Substitutions in a nanobody against a PD-(D/E)XK endonuclease-like protein

The starting design is a 115-residue nanobody (VHH) with no reliably predicted position on its target, a PD-(D/E)XK endonuclease-like domain-containing protein from Eubacteriales. Nothing here is measured: all structures and outcomes are computed predictions.

Target sequence: MGMTVEVPELPELTFDEASHIYRLNGDIIPSVSKLMEPLKDQCYGGISKRTLENAAIKGSAVHNSIENWIKFGIDDIPSEHRGYFNGFVEWWKQYKPRVFGSEVRIYHKLMRYGGTIDLLCEIGGLLELIDFKTTYTLLEMACGVQLEAYSQALISHGITPQRKHILHLKKDGKWSFREFPAKDPARCRVVGALKCLYDYEQSYK

Starting design: QLQLVESGGGLVQAGGSMRLSCAASRNIDDLGMGWHRQAPGKQRELVAKIYGRFTEYADSVKGRFTISRDNTKNTVYLQMNSLKVEDTAVYYCAAYDDDTDEEYWGQGTQVTVSS

The two are predicted to dock like this:
């Protein structure tokens, strides 16, 4: 008998897909992506905004098809993204995750930031927090902080991931599955610093 | 359409240095660029890649190889130092266009490291 994790229903948290805004009891809160902007800007300087936006559109399309496959068994991946999806299916066959939630919307109760977790599951008797990436490069510095932000939000709701991974999906159908430390005090401090910076900037608006 | 032409390969003694160049037929500012290699009887493997200011290296070349680019010349470089016999391979330049999700490859240049 495997572990049981109940992903909470959070009616107080809303997400408007058109505006990409999270609200907690009607109040706007920053997304994890918004908090990450200073780190992303440092790393992706020199790449045009349009190019980065197009990469994000690709990522969203792949994530949507993965969610549909997990929830409904539907393979609706656009042909141009087939390789990324094939990599996901090969990973799934190898690791055989038992899913507790996909596309899980969550917020941090005290720090009040929101985000969407790609996959919360059991692998080998351990609770796994997994984020999918389809980017050309895997920016470990930003990925680790993003995973920590999701982990801290889950912890604020009593859910403690035992392992954290990035599943890096590639156009040719190859993939890598990179583990990050379950306990990561340094990255936890970075999340705190990013939220502090965000709050400071908002105090001048 | 993007053409990539590698140059700078050849024969070098172990412990030596070599610089590979990859000339692109158009602007590379927004492209992911990389070097791969294929030794005889082995699969092609990533050596290094660059996207924006971010670089990534295979563990086997970290500290010895440096990828860089000169966008004004539409050229990417691979500086290879402290070369070893196991670095012997055909080296391929690759480009990735996030706008079109397309990959482009050069013809390759032979690097041979003699003991």
């Amino acid at each position: 008998m495997g572990m049981t994790v109940e992903v909470p229903e959070l009616p107080e948290l809303t997400f408007d897909e058109a505006s990409h805004i999270y609200r907690l009891n009607g109040d706007i809160i920053p997304s994890v992506s918004k908090l990450m902007e200073p780190l992303k800007d440092q790393c992706y300087g020199g790449i045009s905004k349009r190019t980065l936006e197009n990469a994000a559109i690709k990522g969203s399309a792949v994530h949507n098809s993965i969610e549909n496959w997990i929830k409904f068994g539907i393979d609706d991946i656009p042909s141009e993204h087939r390789g990324y999806f094939n990599g996901f299916v090969e990973w799934w066959k190898q690791y055989k995750p038992r899913v507790f939630g996909s596309e899980v919307r969550i917020y941090h109760k005290l720090m009040r930031y929101g985000g969407t977790i790609d996959l919360l599951c059991e692998i080998g008797g351990l609770l796994e927090l997994i984020d999918f990436k389809t980017t050309y490069t895997l920016l470990e510095m930003a990925c680790g902080v993003q995973l920590e932000a999701y982990s801290q939000a889950l912890i604020s709701h009593g859910i403690t991931p035992q392992r954290k991974h990035i599943l890096h999906l590639k156009k040719d159908g190859k993939w890598s599955f990179r583990e990050f430390p379950a306990k990561d005090p340094a990255r936890c401090r970075v999340v705190g610093a990013l939220k502090c910076l965000y709050d400071y900037e908002q105090s001048y608006k | 359409q993007l053409q990539l032409v590698e140059s700078g390969g050849g024969l070098v003694q172990a412990g030596g240095s070599m610089r590979l160049s990859c000339a692109a037929s158009r602007n590379i500012d927004d492209l992911g660029m990389g070097w791969h290699r294929q030794a005889p009887g082995k699969q092609r493997e990533l050596v290094a890649k660059i996207y924006g200011r971010f670089t990534e290296y295979a563990d086997s070349v970290k500290g010895r190889f440096t990828i860089s680019r000169d966008n004004t010349k539409n050229t990417v470089y691979l500086q290879m130092n402290s070369l070893k016999v196991e670095d012997t391979a055909v080296y391929y330049c690759a480009a990735y266009d996030d706008d079109t999700d397309e990959e482009y490859w050069g013809q390759g240049t032979q690097v041979t490291v003699s003991s």

Residues are numbered sequentially along each chain, not by an antibody scheme. Every substitution is in the binder, and each variant is built on and compared with the working design, the best one so far.

1. Q: What does D101→M do in CDR3? A: It comes out behind in the prediction, so the starting design is kept. An acid gives way to a flexible, nonpolar side chain, but neither version is placed reliably enough for contacts to explain the result.

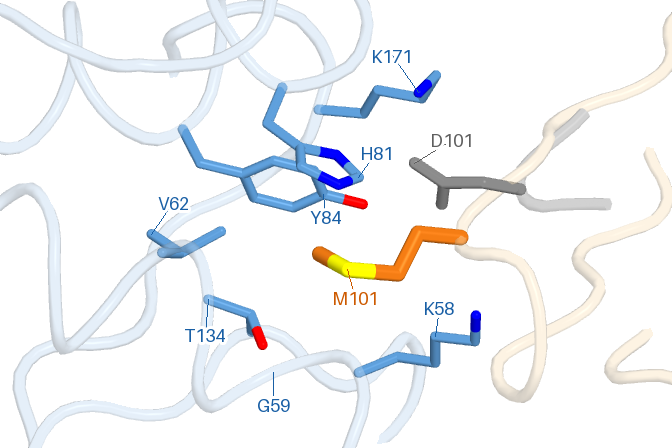
D101→M, with the old side chain gray, the new one orange, and target residues including K58, Y84 and K171 blue. Throughout, dashed lines are the polar contacts of just the one model drawn; the text follows the consensus of the predictions, so the two can differ.

2. Q: How does Y51→F + F54→S, in CDR2, compare? A: Predicted binding is far stronger, and this becomes the working design. The previously unplaced nanobody now has a defined position: its F51 lies against target Y44, I47, L52 and Y136, and its S54 hydrogen bonds to target T137. A ring without a hydroxyl plausibly suits that largely nonpolar patch, while a small serine suits the polar threonine. Since the substitutions arrive together, neither can take the credit alone.

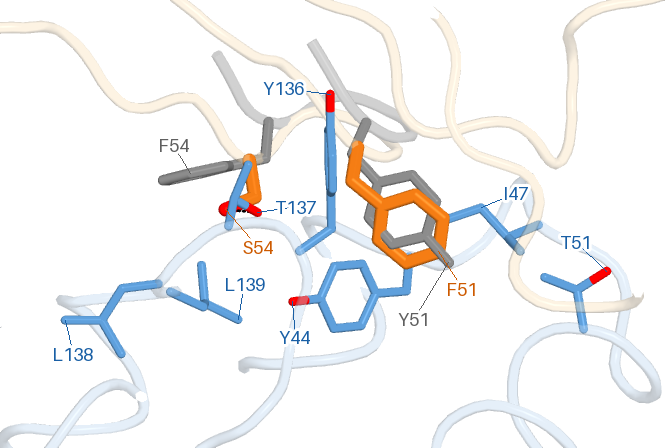
Y51→F + F54→S with target Y44, I47, Y136 and T137.

3. Q: What about G52→L + E103→F, in CDR2 and CDR3? A: The pair is strongly disfavored by the calculation. Binder G52 only grazes target C43 and I47, and binder E103 only grazes target K171. With both enlarged, the model cannot settle on a placement. Crowding, lost glycine flexibility or lost charge could each contribute.

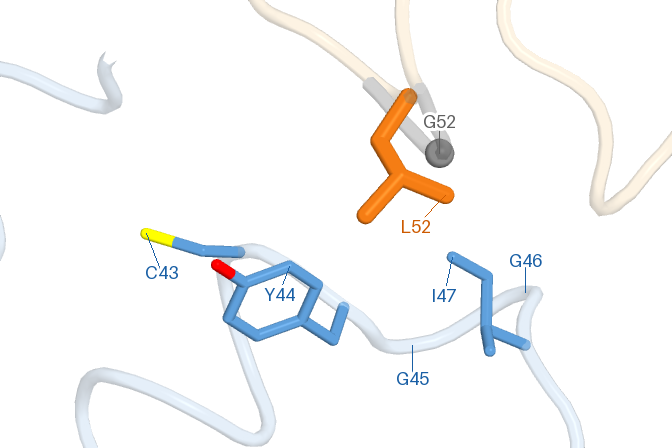
G52→L beside the target stretch from C43 to I47.

4. Q: What follows from G32→D + Y96→E, in CDR1 and CDR3? A: This is a far poorer predicted binder. In the working design, G32 lightly touches target Y136, and binder Y96 rests against target Y136 and K171. The variant has no dependable placement. Acids may be poor neighbors for the target's aromatic ring, though their effects cannot be separated.

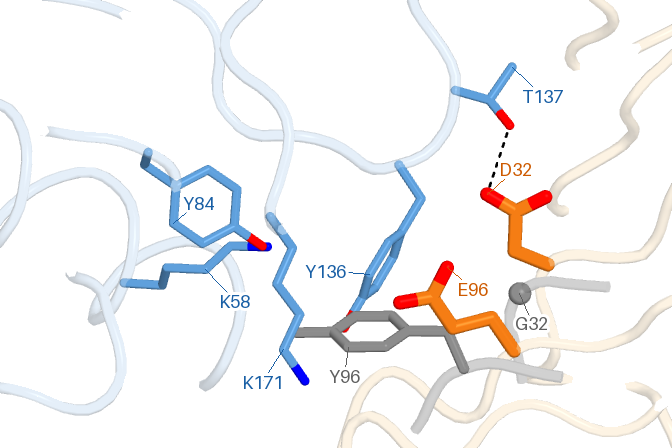
G32→D + Y96→E with target K58, Y136 and K171.

5. Q: How does D98→A fare in CDR3? A: It comes out ahead in the prediction and joins F51 and S54 in the working design. Binder D98 forms a salt bridge with target K58, whereas alanine just brushes target T51 and N54. Meanwhile, binder Y96 gives up its packing on target K171 and hydrogen bonds to target K58. Removing the acid may free the lysine for that partner. A salt bridge is not automatically an asset, since pairing charges costs them contact with water.

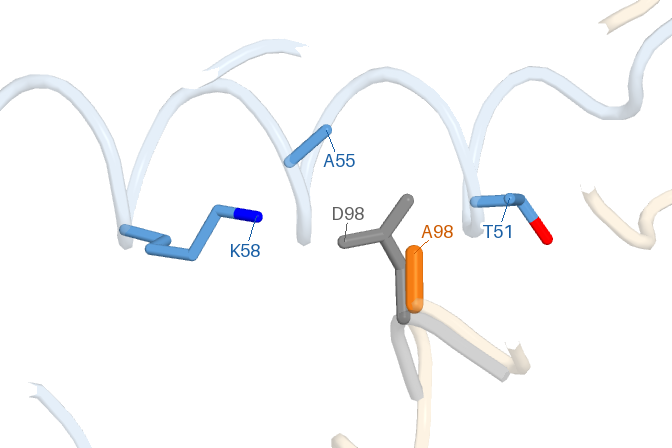
D98→A with target T51, A55 and K58.

6. Q: What happens with D30→P in CDR1? A: Predicted binding is much weaker. Binder D30 nestles against target S48 and T51, hydrogen bonding to both side chains and to the S48 backbone. Proline retains only a glancing contact with target T51. Its ring cannot accept hydrogen bonds, a likely cause of the loss, and it may also constrain the loop.

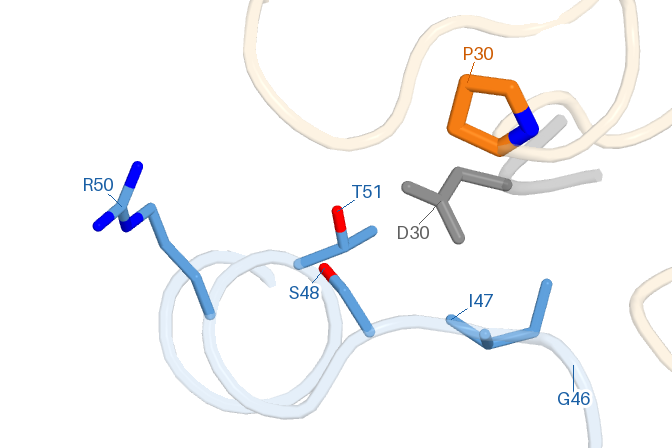
D30→P with target S48, R50 and T51.

7. Q: What is the effect of F51→R + Y96→K, in CDR2 and CDR3? A: The variant is predicted to bind far worse. Binder F51 sits against target Y44, I47 and L52, while binder Y96 engages target K58 and Y136. With both rings replaced, no reliable complex emerges. Arginine probably suits the nonpolar patch badly, and lysine may repel target K58, but the blame cannot be divided.

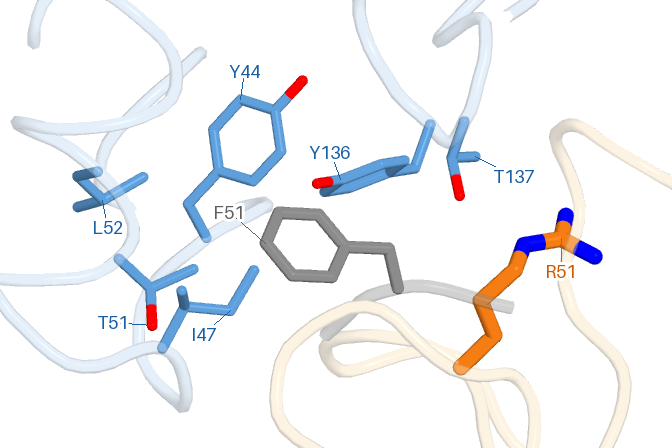
F51→R among target Y44, I47, L52 and Y136.

8. Q: What does F51→V do on its own? A: It falls far behind in the prediction. Valine keeps contact with target Y44 and meets Y136 and T137, but lacks the ring's packing against target I47 and L52. Binder S54 also loses its hydrogen bond to target T137, and binder E56 its salt bridge to target K170. Being nonpolar seems insufficient here without the reach of phenylalanine.

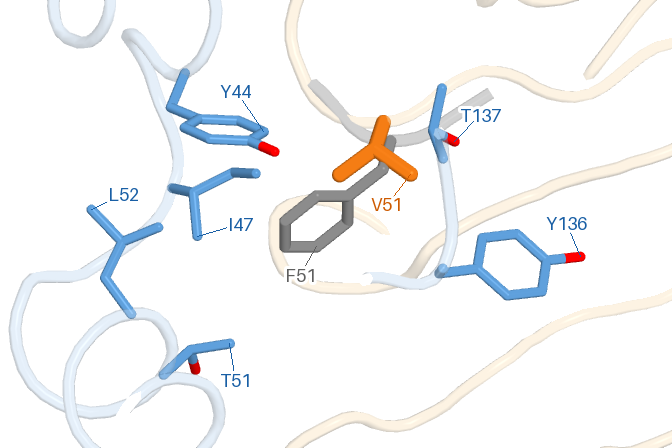
F51→V among target Y44, I47, L52, Y136 and T137.

9. Q: How does D30→M compare? A: It is a poorer predicted binder. Methionine lies against target I47 and S48, but the aspartate's hydrogen bonds to target S48 and T51 disappear. Nonpolar packing apparently does not repay that loss, even with a new backbone hydrogen bond between binder S54 and target C43.

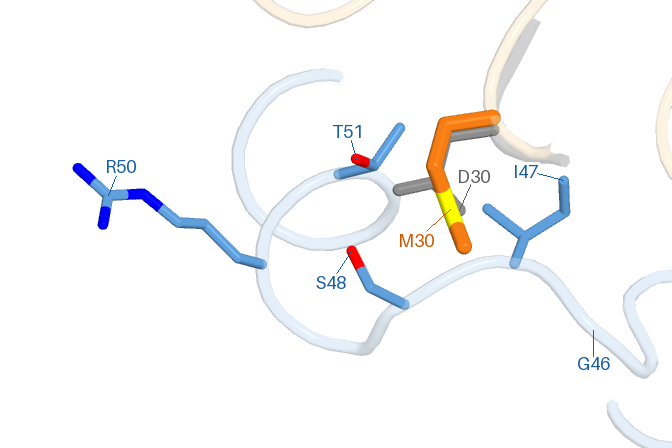
D30→M with target I47, S48 and T51.

10. Q: What about R53→Y in CDR2? A: The calculation disfavors it. Binder R53 hydrogen bonds to the backbone of target Q42, and its own backbone pairs with that of target C43. Tyrosine preserves the pairing and leans on target G45, but loses the Q42 bond. Arginine's long, flexible donor side chain may reach that backbone more easily.

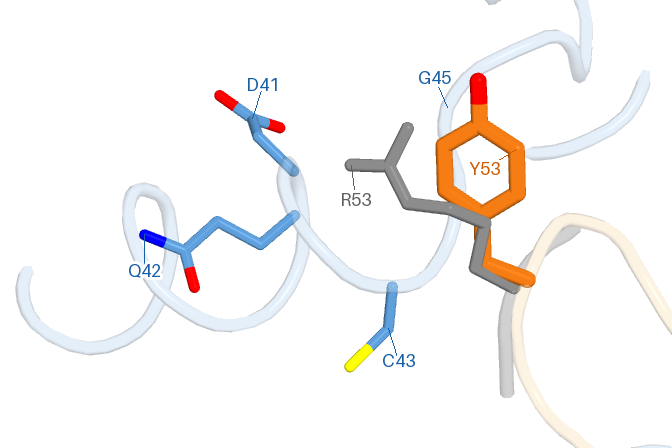
R53→Y with target Q42, C43 and G45.

11. Q: What comes of D30→Y + A94→S, in CDR1 and CDR3? A: Predicted binding is far weaker. Tyrosine gives up the aspartate's hydrogen bonds to target S48 and T51 and scarcely meets S48. Binder position 94 only skims target Y136 as either alanine or serine. The contacts point toward position 30, although this pair alone cannot establish that.

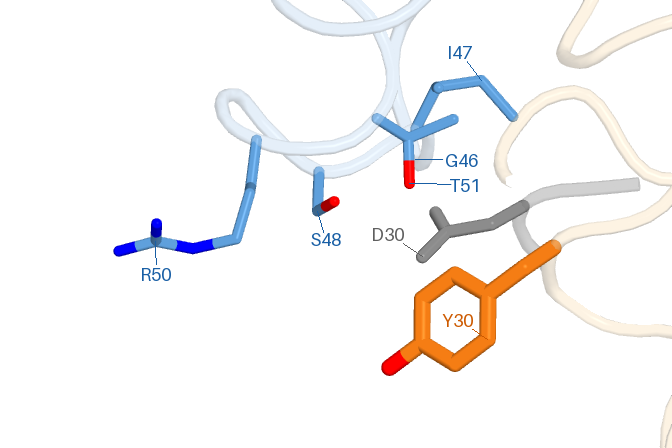
D30→Y with target S48, R50 and T51.

12. Q: How does R53→W fare? A: It is predicted to bind worse. Tryptophan keeps the backbone pairing with target C43 and rests against target Q42 and G45, but the hydrogen bond to Q42 goes, as does the salt bridge from binder E56 to target K170. As with tyrosine, aromatic packing seems an inadequate replacement for arginine's polar contact.

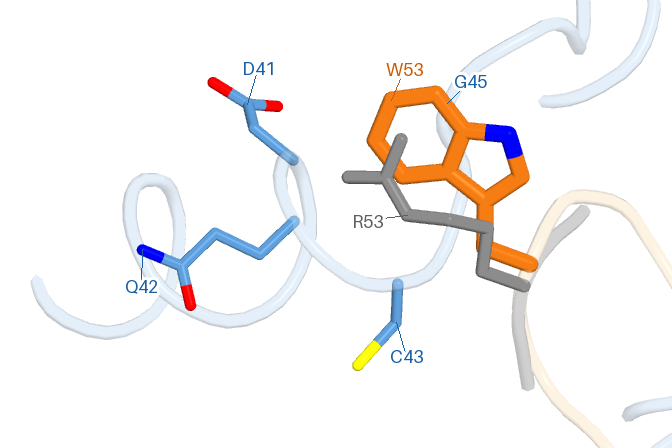
R53→W with target Q42, C43 and G45.

13. Q: What does K49→L do in CDR2? A: It comes out far behind in the prediction. Both side chains lie along target Y136 and T137, but only lysine hydrogen bonds to the Y136 backbone. Binder E56 also loses its salt bridge to target K170, and binder E103 its packing on target K171. The lysine's amino group may help align this whole side of the interface.

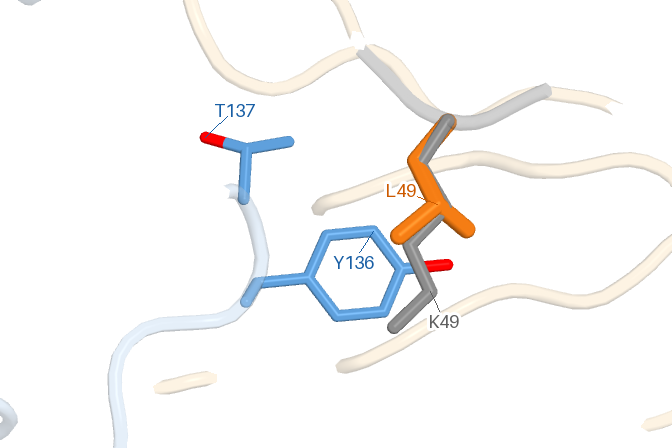
K49→L beside target Y136 and T137.

14. Q: What happens with D30→Y alone? A: The calculation strongly disfavors it. Where aspartate bonds to target S48 and T51, tyrosine leaves the nanobody without a trustworthy placement. This substitution therefore causes a large predicted loss even without A94→S, perhaps because a bulky ring cannot reproduce the short acid's bonding geometry.

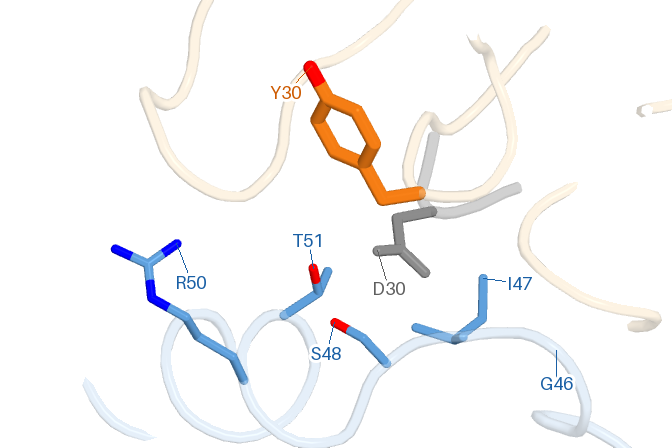
D30→Y near target G46, I47, S48 and T51.

15. Q: How does G32→T compare in CDR1? A: Predicted binding is weaker. Threonine packs against target Y136, which glycine hardly reaches. However, binder S54 loses its hydrogen bond to target T137, and binder E56 loses both its packing on T137 and its bond to the target L138 backbone. The added bulk may nudge CDR2 away from that target loop.

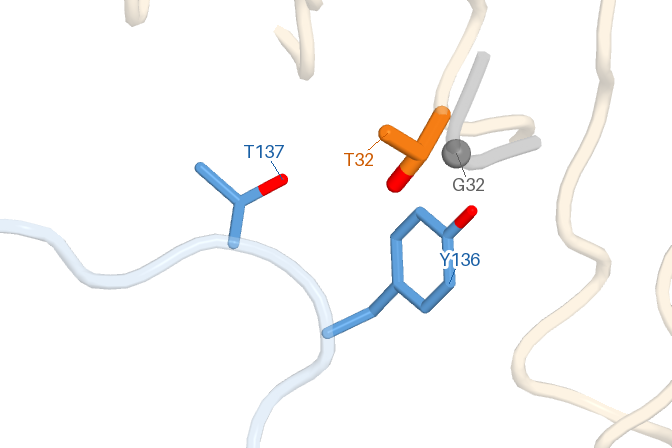
G32→T beside target Y136 and T137.

16. Q: What is the effect of G32→M? A: It makes a much poorer predicted binder. Glycine's light touch on target Y136 gives way to a complex too uncertain for its contacts to be read. Together with the threonine result, this suggests there is little room for a side chain here.

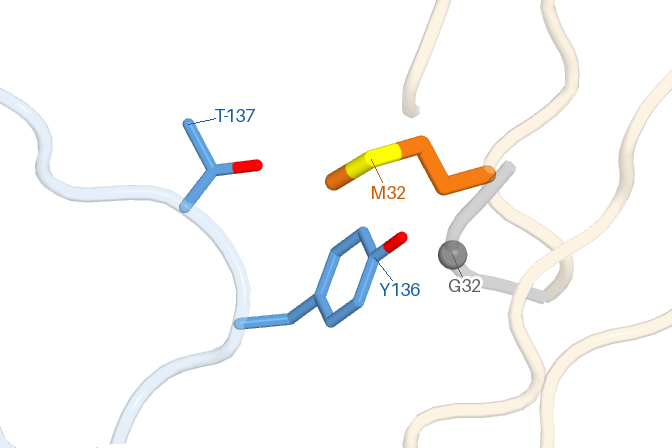
G32→M beside target Y136 and T137.

The best design overall is variant 5, carrying Y51→F + F54→S + D98→A. It is predicted to bind far better than the start, although confidence in its modelled interface is only moderate.

Final design: QLQLVESGGGLVQAGGSMRLSCAASRNIDDLGMGWHRQAPGKQRELVAKIFGRSTEYADSVKGRFTISRDNTKNTVYLQMNSLKVEDTAVYYCAAYDADTDEEYWGQGTQVTVSS

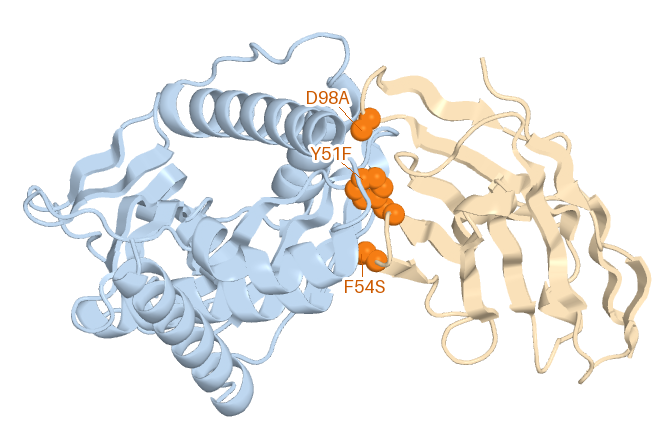
The whole final complex, with the target pale blue, the binder pale orange, and the side chains changed by Y51→F + F54→S + D98→A as orange spheres.

For this target, the predictions favor a nonpolar aromatic contact supported by well-placed hydrogen bonds. Binder position 51 does best with phenylalanine, which spans target Y44, I47 and L52. Position 30 favors a short acceptor, aspartate, for target S48 and T51. Long donors are preferred at binder K49 and R53, which reach the target backbone at Y136 and Q42 respectively. Small residues suit other sites: glycine at 32, alanine over aspartate at 98, and serine at 54, though that serine is introduced only alongside F51.

Binder Y96 engages target K58 and Y136, and both paired changes that put a charge there are strongly disfavored. The model also shows salt bridges from binder E56, D99 and D101 to target K170, R50 and K171 respectively, but no variant isolates their value in this interface. Binder framework residue K62 lies near target R178, a possible repulsion that is also untested.

The predictions argue against shrinking binder F51, adding bulk at G32, or trading the hydrogen bonds of D30, K49 and R53 for packing. They also caution against judging a design by one new contact: a salt bridge from binder D101 to target K58 appears in several variants, and all of them are poorer predicted binders.